# Nanobody design against an Alphaproteobacteria site-specific integrase

Target, a site-specific integrase from Alphaproteobacteria (possibly one domain of it): MAGRQAKILTSGELRRLLAHTRRSPTPERDRVIVLLSVRAGLRACEIAGLDWSMVTDARGQVSNIIELRDAIAKKGSGRRIPIHPELSQALVKLAPKALRIGPVVRSLRGGGMRANSIVNWFSCAFHAIGADGCSSHSGRRTFVTAAAKAAHRAGASLRDVQLLAGHQSIETTQRYIDGDSRAQHRLVHTL

Starting binder, a 116-residue nanobody (VHH): EVQLVESGGGQVETGGSLRLSCQASGSTSSIQAMAWFRQRPGKEREFVATIRLRTGTTTYGSSVKGRFTISRDNAKSTVYLQMNSLKPEDTAVYYCYAITRRYSSWGQGTQVTVSS

The two are predicted to dock like this:
């Protein structure tokens, strides 16, 4: 399955993908699609199902947390994801406060984009920028990998990465961690 | 679906007033908010004002706050934009916009020209 083999995005590929969104008919929306994947780790079906009520407070201000509901999450994996500043700015720009109603990501007809349309959007975008081997899963894999690598520096554990990713088993999260001989050497020398 | 028809555009002198109307038809009970946007010559479309139809809650763009007032008549499925103290920089095509949970619709626009 392409999802199990999807590449992690390089920094260059992410920059090209974001530049690609600026040339689309809907640049603000498409930027949010990318950032929901890369900065929040959402799957295509979760991006499609995301509602403004999950990312705004009672006054319609973009909140500091995504409240991803079980109903739209794969296998009921609803979760709370802190909103990265880059994603927050993109959400603010996407719609004025009073218009933050219903689906965050809307098609040109104004209804919510379907999950398969999100998948196809990524496929076309990656082809256009020459990022073969990338798919709608690549941004999420990039998010989880980066979170796993950064967890120690952030004072977080692998459990925190599991919770952000919505993994049912810690063993799924562990696949994002490799042994590092230099780190092992440093560890032993601190004992 | 919802169709939107704007009216009330025209030419007016600086300092004058103009009232735009936008009538919605079709599945109007599903509309949660209506808004005005404008596109000035050579510029991207920008937000002007919006109103939530259930509550009457309004929000304005900073360039028009204090001069423009959005209002509604839910019985007629119509929103209005009262534009006072008009300036040449208010010259634009003004677009009505309606949003539901399932879709959004744009009107075709009405020209407002403010002369010196």
């Amino acid at each position: 399955m392409a999802g199990r083999q999807a590449k992690i995005l390089t920094s260059g590929e992410l920059r090209r993908l974001l530049a690609h969104t600026r040339r689309s008919p809907t640049p603000e929306r498409d930027r949010v699609i990318v950032l929901l994947s890369v900065r929040a780790g959402l799957r295509a079906c979760e991006i499609a199902g995301l509602d403004w009520s999950m990312v705004t407070d009672a006054r319609g201000q973009v909140s500091n947390i995504i409240e991803l509901r079980d109903a739209i999450a794969k296998k009921g994996s609803g979760r709370r994801i802190p909103i990265h500043p880059e994603l927050s700015q993109a959400l603010v720009k996407l719609a004025p406060k009073a218009l933050r109603i219903g689906p965050v990501v809307r098609s040109l007809r104004g209804g919510g984009m379907r999950a398969n349309s999100i998948v196809n959007w990524f496929s076309c975008a990656f082809h256009a920028i020459g990022a073969d081997g990338c798919s709608s899963h690549s941004g999420r894999r990039t998010f989880v990998t980066a979170a796993a690598k950064a967890a120690h520096r952030a004072g977080a554990s692998l459990r925190d990465v599991q919770l952000l990713a919505g993994h049912q088993s810690i063993e799924t999260t562990q696949r994002y961690i490799d042994g590092d001989s230099r780190a092992q050497h440093r560890l032993v020398h601190t004992l | 679906e919802v169709q939107l028809v704007e009216s009330g555009g025209g030419q007016v002198e600086t300092g004058g007033s103009l009232r735009l109307s936008c009538q919605a038809s079709g599945s109007t009970s599903s509309i949660q908010a209506m808004a005005w946007f404008r596109q000035r010559p050579g510029k991207e479309r920008e937000f002007v004002a919006t109103i939530r139809l259930r509550t009457g809650t309004t929000t304005y763009g900073s360039s028009v706050k204090g001069r423009f007032t959005i209002s509604r008549d839910n019985a007629k499925s119509t929103v209005y934009l009262q534009m006072n103290s008009l300036k040449p920089e208010d010259t634009a095509v003004y677009y009505c916009y309606a949003i539901t949970r399932r879709y959004s619709s744009w009107g075709q626009g009405t020209q407002v020209t403010v002369s010196s």

The site lay in target loops and comprised Asp51, Pro96 to Pro103, Arg106 and Arg109 to Gly111. Numbering is sequential along each chain, with no antibody scheme applied. Nothing was measured experimentally: all structures and binding effects are computational predictions. Each step mutated the baseline, the best binder up to that point, and was compared with it.

Step 1. p.Tyr97Asp/p.Tyr103Asp changed two CDR3 tyrosines: Tyr97 rested against target Leu99, and Tyr103 grazed target Arg106 and Arg109 to Gly111. Were the binder to take on both, the predicted result would be a large loss of binding. The variant could not be placed reliably and was dropped. A carboxylate beside leucine was probably costly, though either mutation could have been responsible.

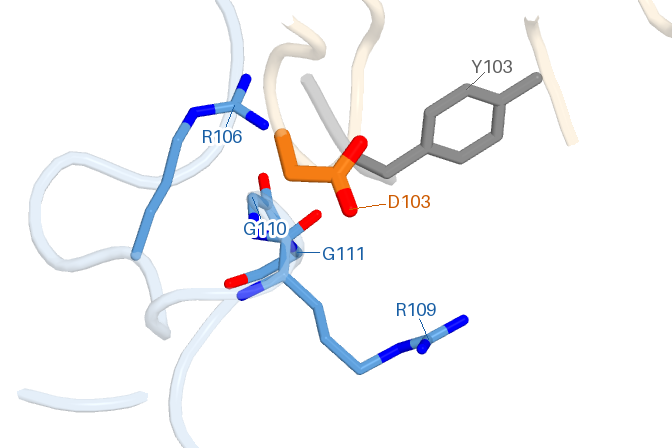
Binder p.Tyr103Asp laid onto the baseline pose near target Arg106 and Arg109 to Gly111, with the old side chain gray, the new one orange and target residues blue. Only one of the repeated predictions is pictured each time, with dashes for its possible hydrogen bonds; the text follows the consensus of the predictions, so the two can differ.

Step 2. p.Arg52Tyr/p.Thr100Trp replaced Arg52 in CDR2, which hydrogen-bonded to the target Ala98 backbone and lay against target Ile101, and Thr100 in CDR3, whose backbone bonded to target Arg106. Predicted binding showed a loss relative to the baseline, which was retained. No dependable pose emerged. Tryptophan may have crowded the backbone bond, but it was not tested alone.

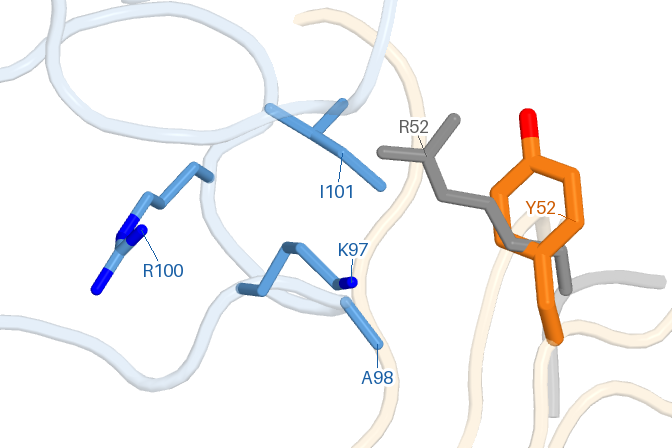
Binder p.Arg52Tyr with target Lys97, Ala98, Arg100 and Ile101.

Step 3. p.Ala35Ile/p.Tyr103Ser altered Ala35 in CDR1, which touched target Leu99, and Tyr103, at the edge of target Arg106 and Arg109 to Gly111. Where these were made, predicted affinity fell steeply, so neither was kept. The pose was uncertain. Crowding of the target leucine and removal of the aromatic ring were both plausible causes.

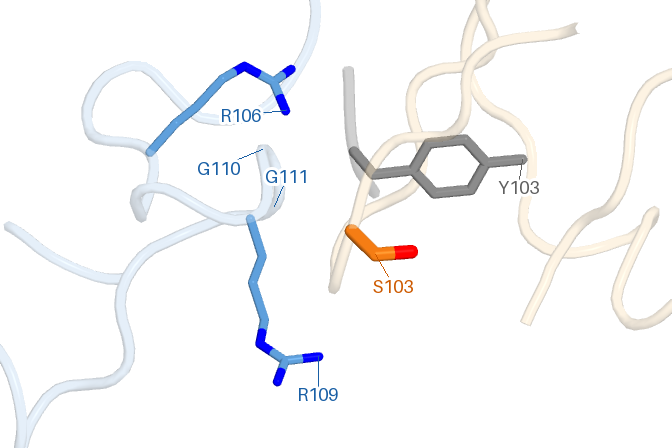
Binder p.Tyr103Ser with target Arg106 and Arg109 to Gly111.

Step 4. p.Arg102Ser/p.Tyr103Trp changed CDR3 Arg102, which shared a backbone-to-backbone hydrogen bond with target Gly111, and its lightly contacting neighbor Tyr103. Taking on this pair improved predicted binding, and the variant became the baseline. Both new residues only brushed target Arg106, Gly110 and Gly111, while binder Arg101 gained contact with target Gly102. Less positive charge near the target's arginines, or a broader ring, may have outweighed the lost bond.

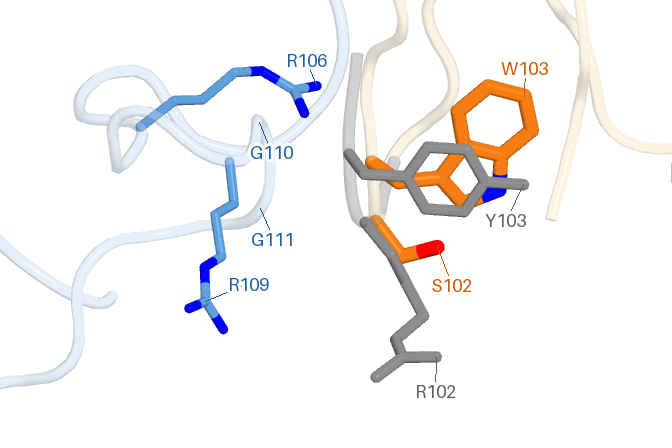
Binder p.Arg102Ser/p.Tyr103Trp with target Arg106 and Arg109 to Gly111.

Step 5. p.Ile99Phe replaced the CDR3 isoleucine that leaned on target Arg106. Predicted binding for this variant showed a large loss, and the baseline stood. No reliable pose was found. Since both side chains are hydrophobic, shape was the likely problem: a rigid ring may not have fitted the space that suited a branched aliphatic group.

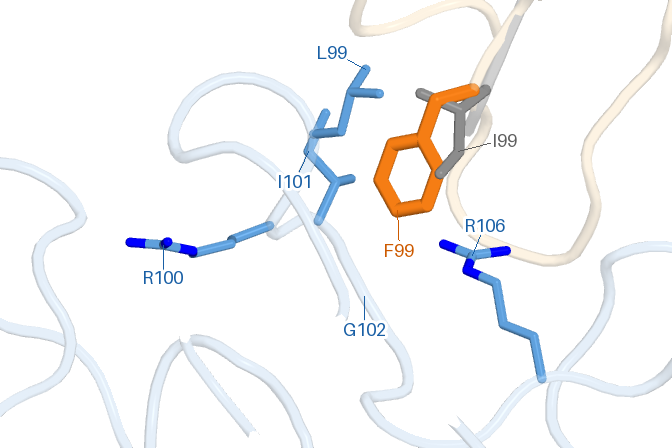
Binder p.Ile99Phe laid onto the baseline pose, with target Leu99 to Gly102 and Arg106.

Step 6. p.Arg52Tyr/p.Ser102Tyr replaced Arg52, the partner of target Ala98 and Ile101, and Ser102, which skimmed target Arg106, Gly110 and Gly111. With these mutations, predicted affinity was roughly preserved, and the baseline stayed. Tyr52 kept the Ile101 contact without the hydrogen bond, and Tyr102 remained peripheral. This tolerance suggested that Trp100 had been the greater burden in step 2.

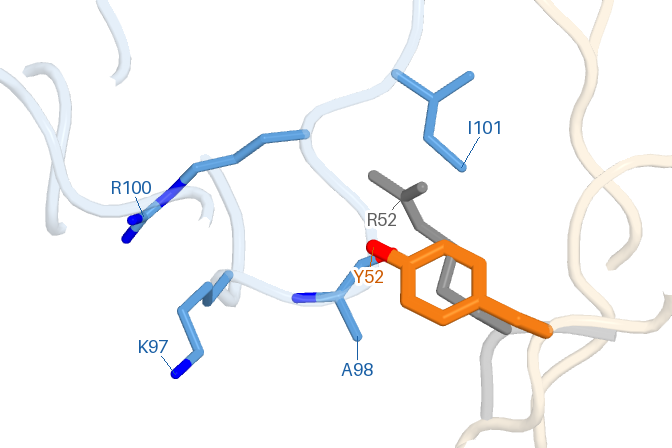
Binder p.Arg52Tyr with target Lys97, Ala98, Arg100 and Ile101.

Step 7. p.Arg52His alone replaced the arginine that reached the target Ala98 backbone and Ile101. Were the binder to adopt it, essentially no change in binding would be expected, and it was not carried forward. His52 made only faint contact with target Ala98. The arginine's hydrogen bond apparently added little, perhaps because water could satisfy the same groups.

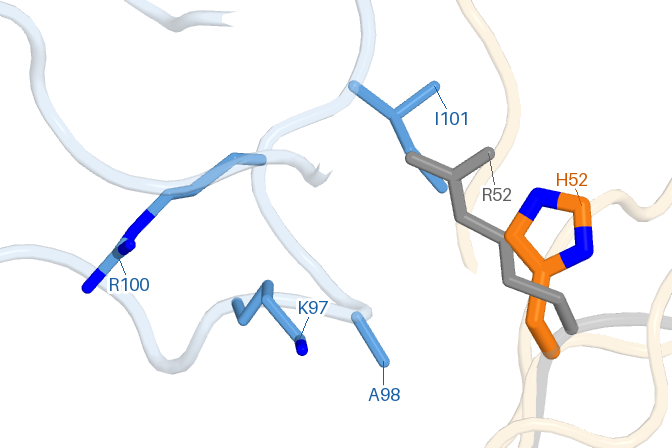
Binder p.Arg52His with target Lys97, Ala98, Arg100 and Ile101.

Step 8. p.Thr57Arg/p.Ile99Ala changed Thr57 in CDR2, which had no lasting target contact, and Ile99, which lay against target Arg106. Computed binding dropped far below the baseline, and the pair was discarded. The variant had no trustworthy pose. Together with step 5, this suggested a snug fit at binder position 99, although the added arginine could also have hurt near this basic site.

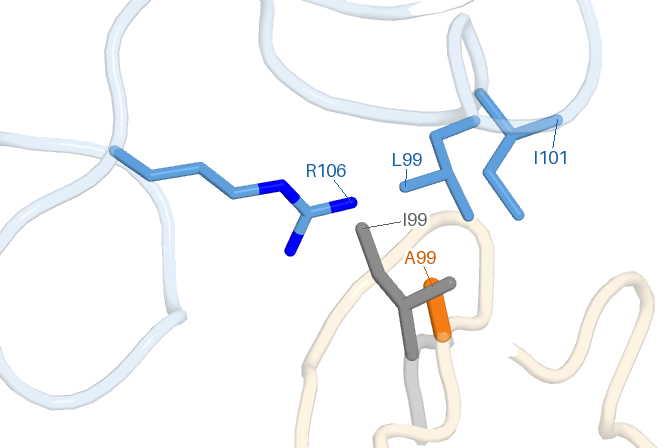
Binder p.Ile99Ala with target Leu99, Ile101 and Arg106.

Step 9. p.Thr100Ser removed a methyl group from the residue whose backbone hydrogen-bonded to target Arg106. Where it was made, predicted affinity climbed, giving a new baseline. Ser100 kept the same bond, so the contacts did not explain the gain. Losing the beta branch may have let the loop settle more easily.

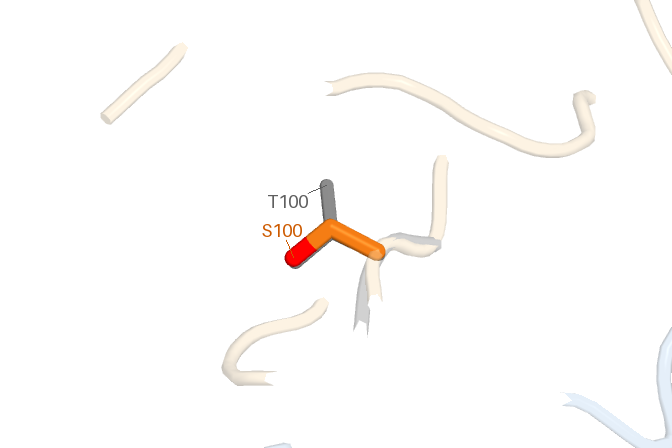
Binder p.Thr100Ser, with no target residue close enough to be drawn.

Step 10. p.Arg52Pro/p.Ser104Glu replaced Arg52, still engaged with target Ala98 and Ile101, and CDR3 Ser104, which grazed target Arg109 and Gly110. Taking on both left predicted binding about the same, and the baseline was unchanged. Pro52 had no persistent target contact, while Glu104 settled against target Gly110 without forming a salt bridge. Position 52 again seemed dispensable, though opposing effects could have cancelled.

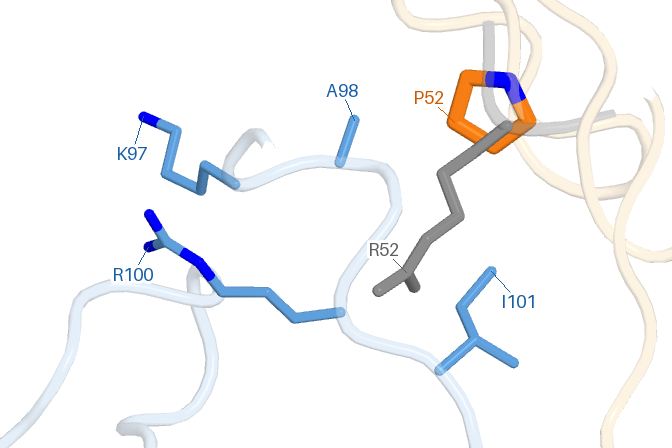
Binder p.Arg52Pro with target Lys97, Ala98, Arg100 and Ile101.

Step 11. p.Ser100Asn/p.Ser104Thr changed Ser100, backbone-bonded to target Arg106, and Ser104, loosely touching target Arg109 and Gly110. Predicted binding showed a gain over the baseline, and both mutations were carried forward. Asn100 preserved the bond, and Thr104 fitted against target Arg106 and Gly110. Threonine's extra methyl may have filled a small gap, but the two contributions were not separated.

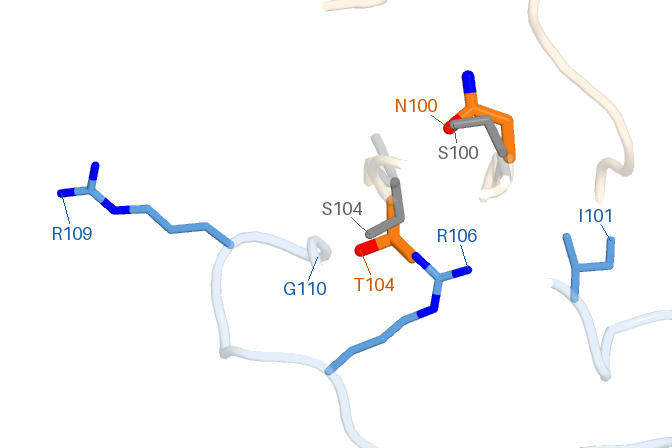
Binder p.Ser100Asn/p.Ser104Thr with target Ile101, Arg106, Arg109 and Gly110.

Step 12. p.Thr59Pro/p.Trp103Phe altered two light contacts, CDR2 Thr59 with target Ala98 and Trp103 with target Arg106, Gly110 and Gly111. Modelled affinity held about level, so the baseline remained. Pro59 moved against target Ala98, while binder Thr50 lost touch with target Ala98 and Leu99. Phe103 skimmed much the same surface as tryptophan, suggesting that either ring could serve.

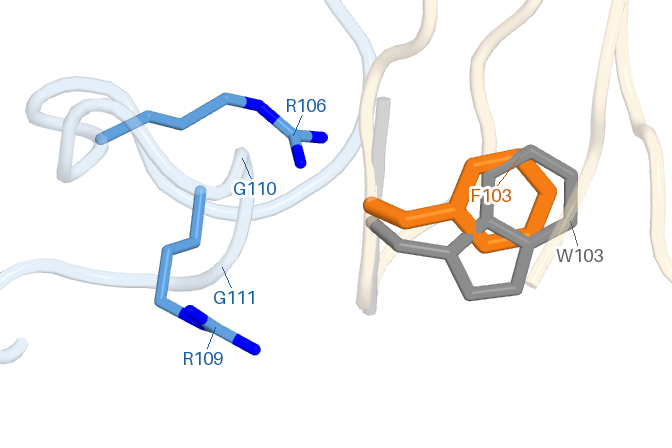
Binder p.Trp103Phe with target Arg106 and Arg109 to Gly111.

Step 13. p.Arg52His/p.Thr55Ser changed Arg52, at target Ala98 and Ile101, and Thr55, a CDR2 residue with no stable target contact. Were the binder to take on these, little change in binding would be predicted, and neither was adopted. Neither new residue engaged the target consistently, which fitted the view that this part of CDR2 carried little of the interface.

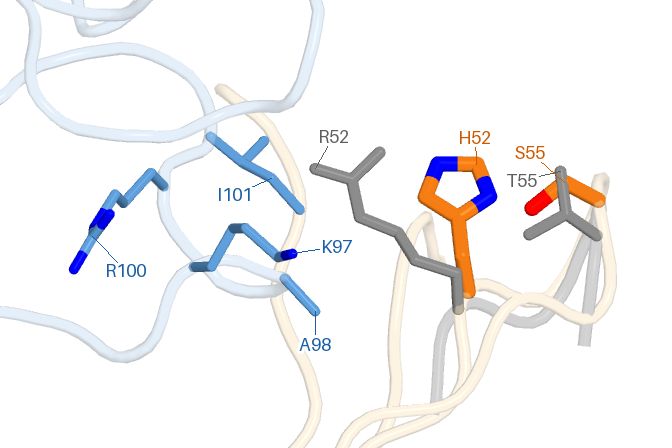
Binder p.Arg52His/p.Thr55Ser with target Lys97, Ala98, Arg100 and Ile101.

Step 14. p.Thr50Met/p.Asn100Asp replaced CDR2 Thr50, which touched target Ala98 and Leu99, and Asn100, backbone-bonded to target Arg106. Computed binding showed a large loss, and the baseline was kept. Both positions retained their contacts, and binder Phe47 and Thr59 gained contacts with target Leu99 and Ala98, respectively. Binder Arg52 lost its hydrogen bond, but that had been tolerated before, so the contacts left the drop unexplained. Methionine's bulk or aspartate's charge may have been responsible.

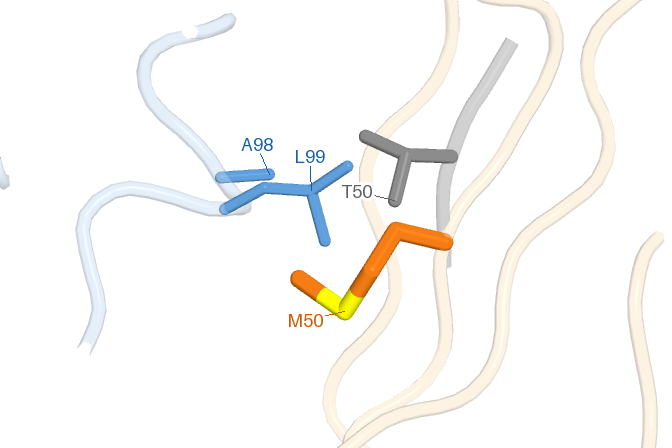
Binder p.Thr50Met with target Ala98 and Leu99.

Step 15. p.Trp103Ser/p.Thr104Asp replaced Trp103, which brushed target Arg106, Gly110 and Gly111, and Thr104, seated against target Arg106 and Gly110. Where these were made, predicted affinity fell sharply, and the variant was set aside. Ser103 gained a backbone hydrogen bond to target Arg106, but Asp104 kept only glancing contacts. Losing the ring, the threonine's fit or both probably cost more than the bond returned.

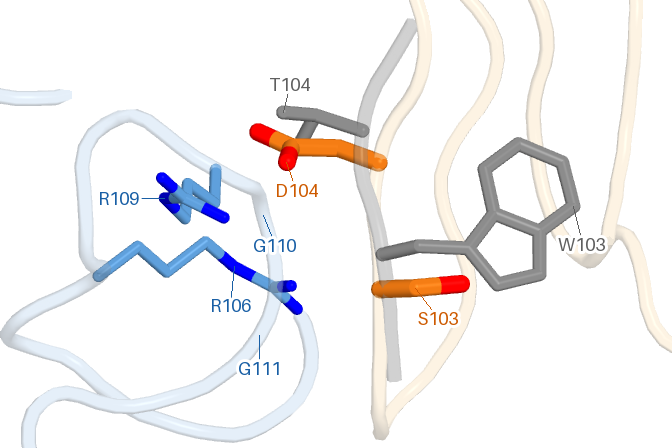
Binder p.Trp103Ser/p.Thr104Asp with target Arg106 and Arg109 to Gly111.

The best design came from step 11 and carried p.Thr100Asn/p.Arg102Ser/p.Tyr103Trp/p.Ser104Thr. Its predicted binding was far better than that of the start, and its interface was modelled with confidence.

Final binder: EVQLVESGGGQVETGGSLRLSCQASGSTSSIQAMAWFRQRPGKEREFVATIRLRTGTTTYGSSVKGRFTISRDNAKSTVYLQMNSLKPEDTAVYYCYAINRSWTSWGQGTQVTVSS

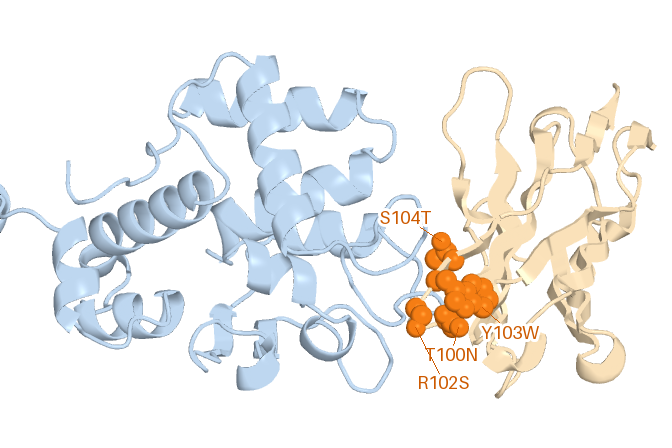
The whole final complex, with the target pale blue, the binder pale orange and side chains that differ from the start as orange spheres.

The predictions favored a largely nonpolar surface around the target's Pro96 to Ile101 loop. Binder Ala35, Phe37, Thr50 and Tyr97 met target Leu99, while binder Phe47 covered target Pro96 and binder Gln32 touched target Ile101. In CDR3, they favored isoleucine at 99 against target Ile101 and Arg106, and a compact, neutral residue at 100 with its backbone bonded to that arginine. Binder Arg101, never mutated, supplied a salt bridge to target Asp51. The preferred end of the loop had serine or tyrosine at 102, an aromatic ring at 103 and threonine at 104. Position 52 was permissive despite its hydrogen bond.

The predictions argued against phenylalanine at binder position 99. On evidence from paired mutations only, they also disfavored alanine at 99, tryptophan at 100, larger residues at 35 or 50, and loss of the ring at 97 or 103. Although the site was rich in arginine, every variant that introduced a CDR3 aspartate had much weaker predicted binding, and the one with Glu104 only broke even. Close fit appeared to matter more than added negative charge.